Predicted effects of substitutions in a minibinder against an Ezakiella N-acetyltransferase

The target is the [ribosomal protein bS18]-alanine N-acetyltransferase from Ezakiella, and the binder is a 73-residue minibinder.

Target sequence: MNLRTLEKNDVHWVGKIASEIFHTDDVESFFKNENYKIIGIENVAFAIFQFVAGEAEIIYIAVRDEFRRQGIGGKMLEYFIENFKPESIFLEVRDSNINAQKMYKKYNFKNIGMRKGYYEGGENALLMEWKIC

Starting binder sequence: SLEEAKKILARIIILALMPDREASGEFIDLLSKAESYDEVREVYEELYEVAGEYFDDIVEELIEKFEEVLEEQ

Folding the sequences together gives this model.
Amino acid sequence: MNLRTLEKNDVHWVGKIASEIFHTDDVESFFKNENYKIIGIENVAFAIFQFVAGEAEIIYIAVRDEFRRQGIGGKMLEYFIENFKPESIFLEVRDSNINAQKMYKKYNFKNIGMRKGYYEGGENALLMEWKIC
Amino acid sequence: SLEEAKKILARIIILALMPDREASGEFIDLLSKAESYDEVREVYEELYEVAGEYFDDIVEELIEKFEEVLEEQ
Repeated sequence: MNLRTLEKNDVHWVGKIASEIFHTDDVESFFKNENYKIIGIENVAFAIFQFVAGEAEIIYIAVRDEFRRQGIGGKMLEYFIENFKPESIFLEVRDSNINAQKMYKKYNFKNIGMRKGYYEGGENALLMEWKIC
Repeated sequence: SLEEAKKILARIIILALMPDREASGEFIDLLSKAESYDEVREVYEELYEVAGEYFDDIVEELIEKFEEVLEEQ
């Protein structure tokens, strides 16, 4: 599988995965704005980062169901770090999403706070940060 | 330095506007085009006007650091 930085001609298959996983196919705008970095493996997985001045946020990170549990999410994080050299990466994740939290901790993300009532239904969000060094 | 000011403000924008991707994108665009301390300050002042009442303790600590960097110019 070839992990690479994605371009405008990848919009169709990225949108198909986004529709399957997030119930949205509105990803075209991310390809039009240089402050978003989009990486993935064709028809398998993608991730979108907002990135400026060394500071990043994970907007989407998605792996199709049949390819999960193969470390692809972590490989996309490693690819982003190696190729774009961020100073930090931020994300929020549902307090109940233990598997995602474990994956981020495995890749050196740390809990930096919690926002109460952040998600629909009053569920809390954990704020997590990867920081260089 | 201007680079440090932009880095801290980027962190403020990301953390303050996480739930609002459209607004976050707009402010990140403004910040990416800022080329002076005055322009960076203008981006912050606009952010404060639209989101300042929602800043939490994490963001407030970053704002203190940001203001220190601006005062040292």

All structures and binding effects described here are computed predictions; nothing has been measured.

The first mutant combines A10D, R11F, L15K and I28V, and is predicted to be strongly damaging, so the starting design remains the running best. In that design A10, R11 and L15 lie on binder helix 1. A10 sits against target E55, R11 pairs with E55 and covers F90, and L15 packs on F90. I28, on helix 2, rests on target N35, Q50 and V52. The model finds no reliable placement for the mutant. A likely contributor is charge, since A10D puts an acid near E55 while R11F removes a base, but the four effects cannot be separated.

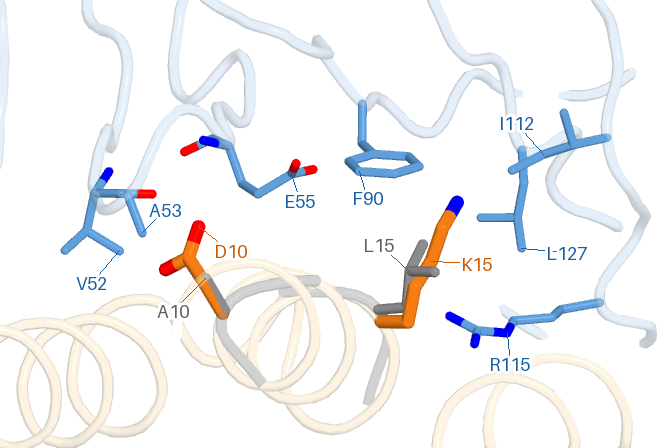
Close-up of A10D and L15K near target residues V52, A53, E55, F90, I112, R115 and L127, with the old side chains gray, the new ones orange and the target's residues blue. Only one of the repeated predictions is pictured each time, with dashes for its possible hydrogen bonds; the discussion ignores those that don't recur across predictions.

The second mutant carries A10S, L15F, L31M and S32L. It is predicted to be far more harmful than helpful, and the running best is kept. A10 and L15 meet target E55 and F90 as before, while L31 and S32, on binder helix 2, only graze V52, with S32 also near N35. Again no dependable pose emerges. The new side chains differ in size or shape from the old, which may disturb the fit, though the guilty substitution is not identified.

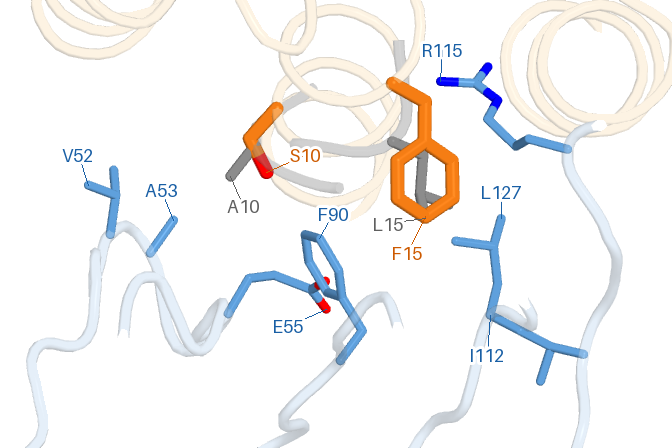
Close-up of L15F and A10S near target residues V52, A53, E55, F90, I112, R115 and L127.

K6R, alone on helix 1, is predicted to be harmless: the mutant scores about level with the running best, which stays in place. K6 lies at the rim of the interface, lightly touching target A53, and R6 does little more, reaching V52 as well. Both side chains are long and positively charged, so a near-neutral result is unsurprising.

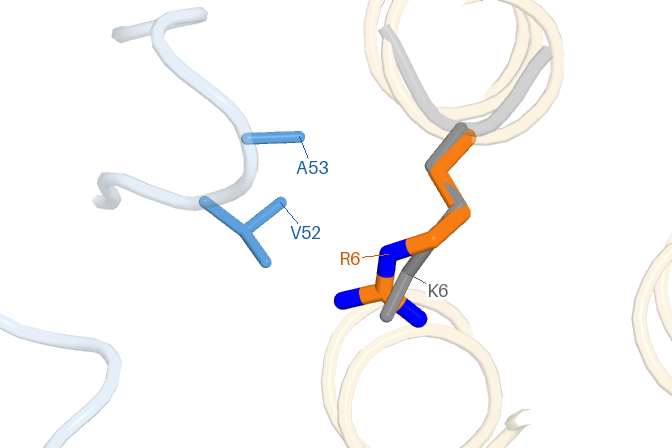
Close-up of K6R near target residues V52 and A53.

I14Y, a single substitution in the middle of helix 1, is inferior by the score, and I14 is retained. I14 packs on target E55, A56, E57 and F90. Y14 keeps all of these, adds Q50, and its side chain hydrogen-bonds to the backbone of Q50 and E55; binder S32 also gains a hydrogen bond to N35. The contact list therefore does not explain the predicted loss. The greater bulk of tyrosine is one possible cause.

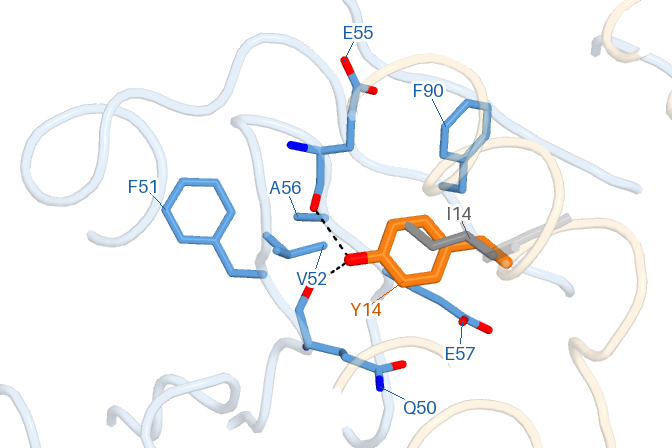
Close-up of I14Y near target residues Q50, F51, V52, E55, A56, E57 and F90.

R11K is predicted to be tolerated, with no real change in rank, and the running best keeps R11. On helix 1, R11 packs on target E55 and F90 and forms a salt bridge with E55. K11 keeps the packing but no longer shows the salt bridge. Lysine preserves the positive charge near E55, which may be enough here.

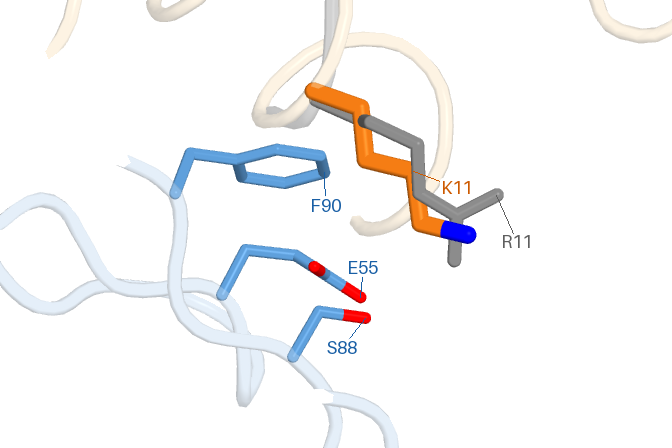
Close-up of R11K near target residues E55, S88 and F90.

The next mutant joins I14L, P19I, S24A and I28K, and is predicted to be severely damaging; none of the four is carried forward. L14 loses contact with target E55 and A56, and A24 gives up the hydrogen bond that S24 makes to Q50. I19 still packs on Y118. K28 trades N35 and V52 for a hydrogen bond to Q50 and a salt bridge with E57. Nearby, binder M18 leaves E57, F90 and L91 for R115 and Y118. The new polar contacts evidently do not make up for the lost ones, which include much nonpolar packing, but no single substitution can be blamed.

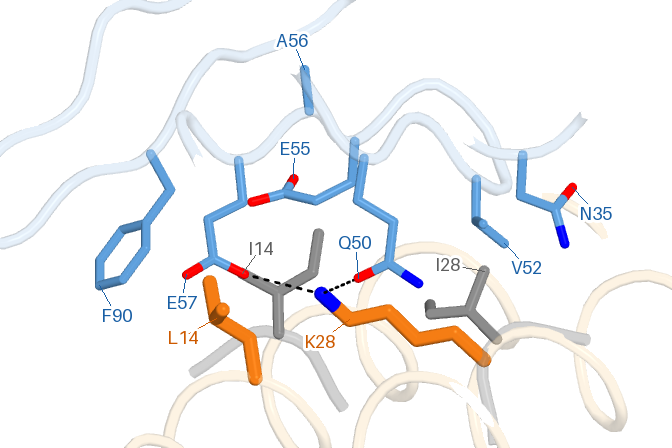
Close-up of I14L and I28K near target residues N35, Q50, V52, E55, A56, E57 and F90.

I14S, D29L, D56Y and I58N together are predicted to be very harmful, and the running best is unchanged. S14 replaces the packing of I14 with hydrogen bonds to target Q50 and E57. L29 loses the hydrogen bonds of D29 to N33 and N35, and Y56 loses the salt bridge between D56, in a binder loop, and R115. N58, on helix 4, keeps only a light touch on L127. The mutant thus gives up both nonpolar packing and charge pairing, a plausible reason for the drop, although the shares are unknown.

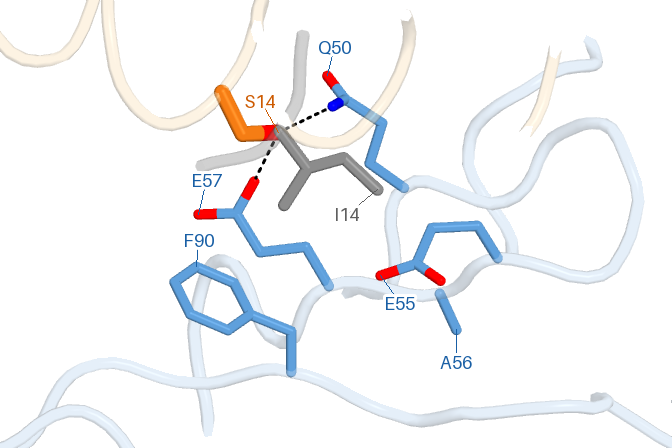
Close-up of I14S near target residues Q50, E55, A56, E57 and F90.

I28V, now on its own, is predicted to be advantageous and becomes the new running best. Position 28 lies on helix 2, where isoleucine packs on target N35, Q50 and V52. Valine packs on the same three residues, so the contacts do not account for the gain. Valine is one carbon smaller and still nonpolar and branched, and a slightly easier fit is a reasonable guess.

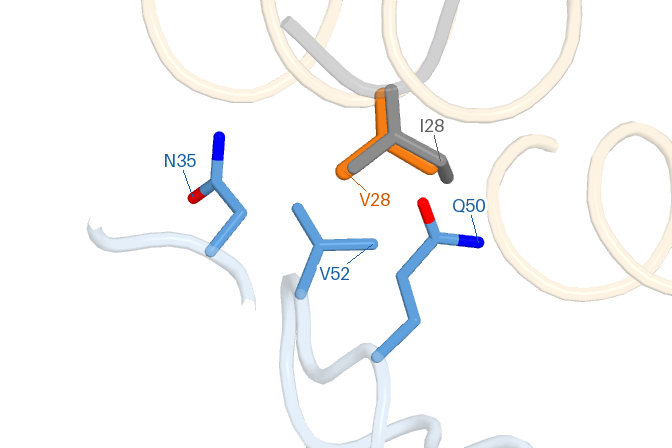
Close-up of I28V near target residues N35, Q50 and V52.

On this V28 background, M18S, R21K, L31P and I58S are introduced together, and the mutant is far inferior by the score; the running best stands. M18, in the loop after helix 1, packs on target E57, F90, L91, E92 and L127. R21, on helix 2, packs on F30, Y36 and I59 and pairs with E57. The mutant has no trustworthy pose in which to trace these contacts. L31P may matter, because proline fits poorly inside a helix, but the grouping leaves this unproven.

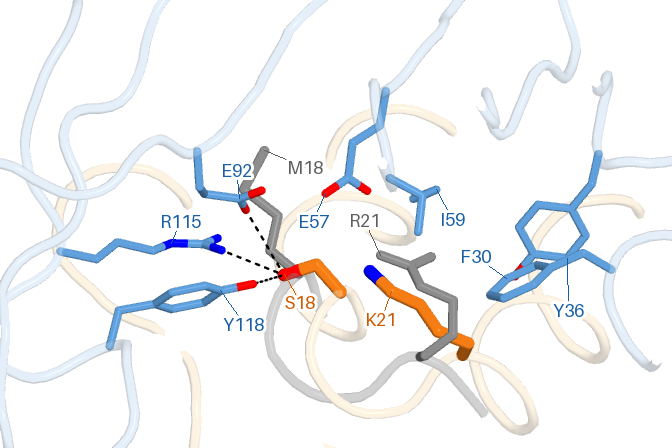
Close-up of M18S and R21K near target residues F30, Y36, E57, I59, E92, R115 and Y118.

M18V, P19I, R21G and S24N form another combined mutant, predicted to be highly damaging, so nothing is adopted. V18 keeps E92 and gains Y118 but loses target E57, F90, L91 and L127. I19 has a weaker hold on Y118 than P19 does. G21 has no lasting contact, ending both the packing and the salt bridge with E57, while N24 switches its hydrogen bond from Q50 to E57. Losing the long side chains at 18 and 21 probably costs contact area, though a combined change like this one cannot divide the blame.

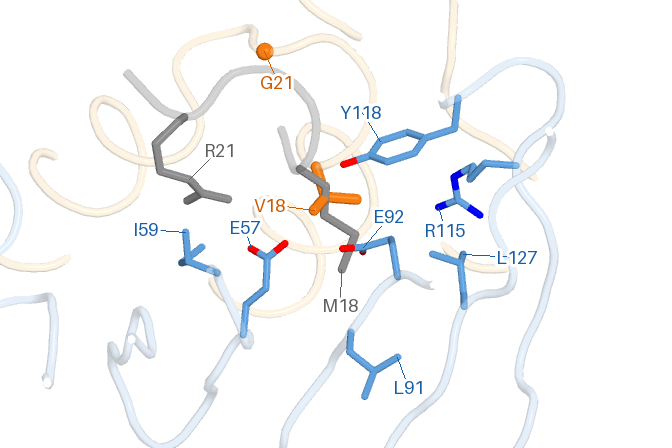
Close-up of M18V and R21G near target residues E57, I59, L91, E92, R115, Y118 and L127.

V28Y, a lone substitution on helix 2, is predicted to be strongly harmful, and V28 stays in the running best. Y28 still packs on target Q50 and V52 but loses N35, even as neighboring D29 gains a hydrogen bond to N35. The aromatic ring is much larger than valine, and this site probably has little room for it.

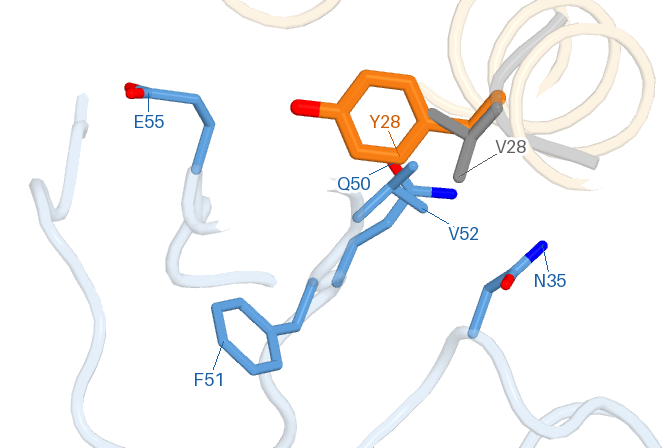
Close-up of V28Y near target residues N35, Q50, F51, V52 and E55.

A10E, also alone, is predicted to be very damaging, and the running best keeps A10. The new side chain packs on target V52, A53 and E55 and hydrogen-bonds to the backbone of V52 and A53. Elsewhere, binder I14 loses A56, R21 loses its salt bridge with E57, S24 loses its hydrogen bond to Q50, and R11 comes near the like-charged K131. A negative charge beside E55 is a probable source of the trouble, and the gained hydrogen bonds do not offset it.

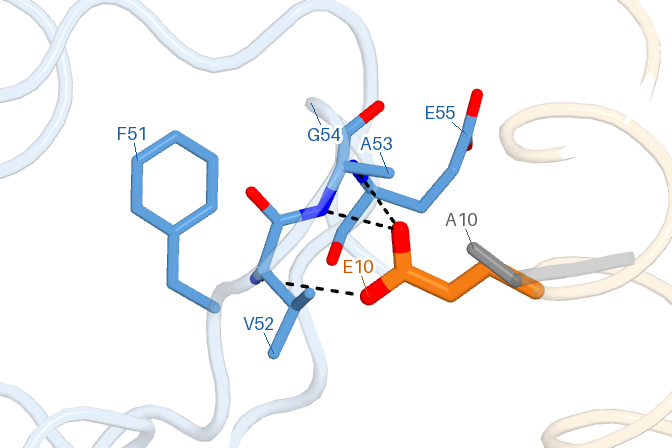
Close-up of A10E near target residues F51, V52, A53, G54 and E55.

K7Y, L15W, R21V and D56E are combined next, and the result is predicted to be markedly harmful, leaving the running best as it is. K7, on helix 1, forms a salt bridge with target E87, R21 pairs with E57, and D56 pairs with R115. The model does not settle on a position for the mutant, so the fate of each contact is unclear. K7Y and R21V both remove positive charge facing target acids, which may contribute; D56E keeps its charge.

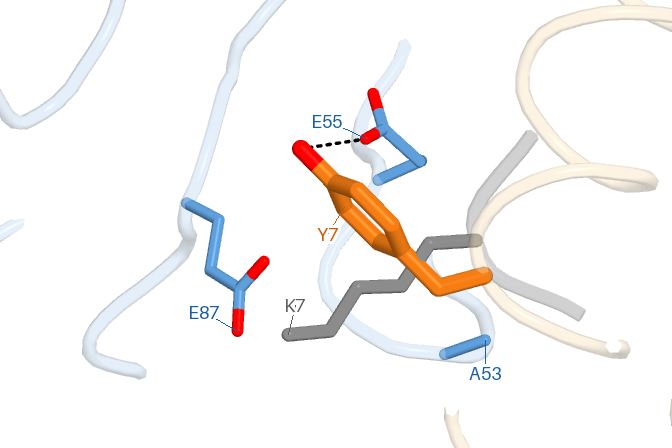
Close-up of K7Y near target residues A53, E55 and E87.

K7S, R11K, G25A and D29N together are predicted to be helpful, and this mutant becomes the new running best. S7 exchanges the salt bridge with target E87 for a hydrogen bond to E55. K11 keeps its packing on E55 and F90 without the salt bridge. On helix 2, A25 adds a light touch on N33 to those on Y36 and Q50, and N29 still grazes N35. Binder A10 and L31 now both pack on V52, and this added nonpolar contact may help. R11K is neutral alone in the starting design, but the gain cannot be assigned to any one substitution.

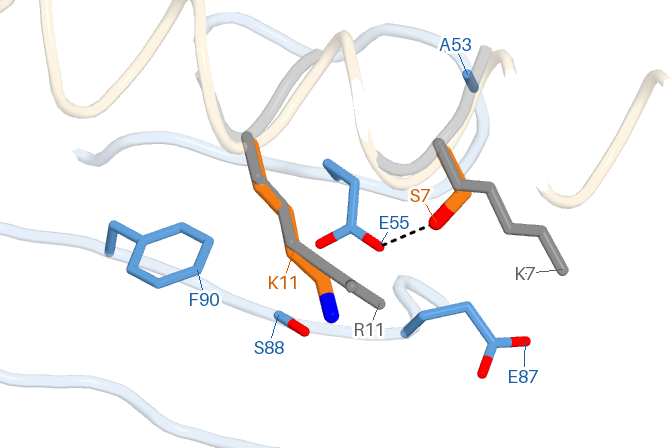
Close-up of R11K and K7S near target residues A53, E55, E87, S88 and F90.

L15W, tested singly on helix 1, is predicted to be damaging, to a plain rather than drastic degree, and L15 is kept. L15 packs on target F90, and its backbone hydrogen-bonds to R115. W15 retains that backbone bond but leaves F90 for I112 and L127. The larger ring system appears not to fit the place leucine fills.

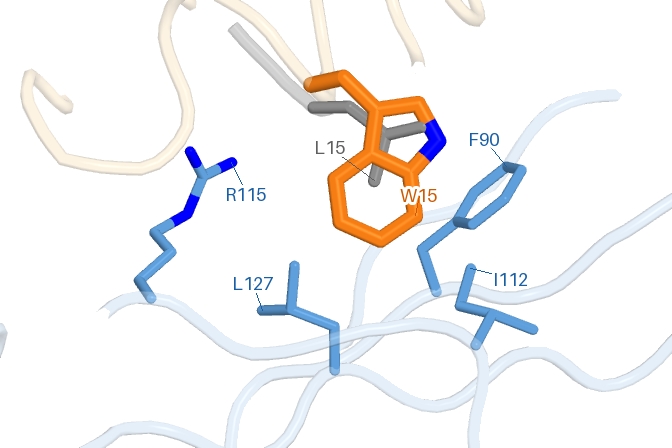
Close-up of L15W near target residues F90, I112, R115 and L127.

S32A, on helix 2, is predicted to be tolerated, with a score about equal to the running best, which is not replaced. Serine and alanine alike make only slight contact with target N35 and V52. The hydroxyl group of S32 seems to contribute little here.

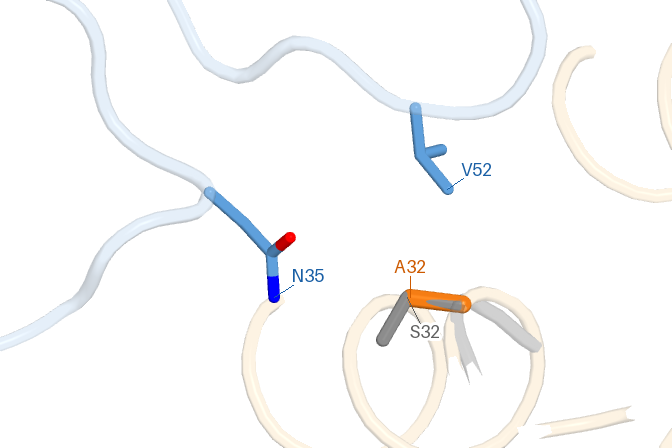
Close-up of S32A near target residues N35 and V52.

K6R is tried once more, this time on the current background, and is again predicted to be harmless, with no meaningful shift; K6 stays. Both side chains just reach target A53. As the positive charge is conserved and the contact is slight, little change is expected.

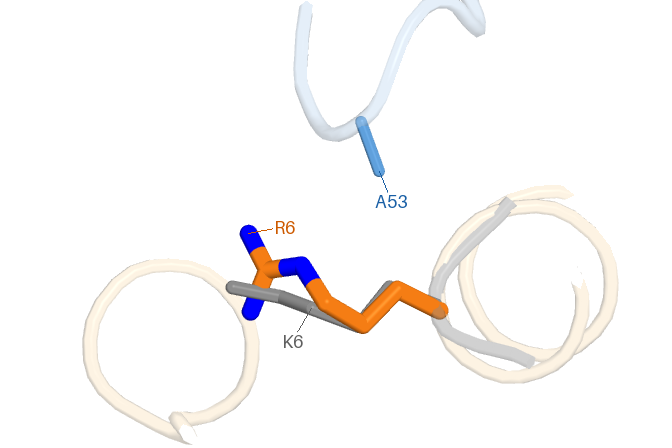
Close-up of K6R near target residue A53.

The overall best is therefore the mutant with K7S, R11K, G25A and D29N added to I28V, predicted to be superior to the starting design.

Final binder sequence: SLEEAKSILAKIIILALMPDREASAEFVNLLSKAESYDEVREVYEELYEVAGEYFDDIVEELIEKFEEVLEEQ

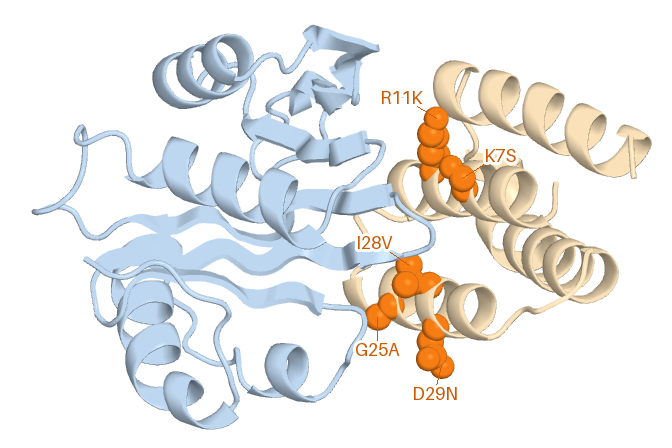
The whole final complex, with the target pale blue, the binder pale orange and the side chains that differ from the start shown as orange spheres.

The predictions favor a binder whose helix 1 lies along target E55 and F90. Position 10 is best kept small and uncharged: A10E fails alone, while A10D and A10S appear only in failing groups. Position 11 wants a long basic side chain, with lysine and arginine about equal. Positions 14 and 15 favor isoleucine and leucine; tyrosine at 14 and tryptophan at 15 are each worse alone. On helix 2, position 28 calls for a compact nonpolar residue, valine ahead of isoleucine, and tyrosine is strongly disfavored. More tentatively, since their replacements come only in failing groups, the predictions support a long nonpolar M18 over target F90, L91 and L127, a basic R21 facing E57, S24 bonded to Q50, and an acidic D56 facing R115. Position 7 accepts serine within the best combination, and positions 6 and 32 tolerate the modest changes tried alone. The main things to avoid are added acid beside E55 and bulky aromatics at 14, 15 and 28. New hydrogen bonds are no guarantee of a better prediction, as I14Y and A10E both show.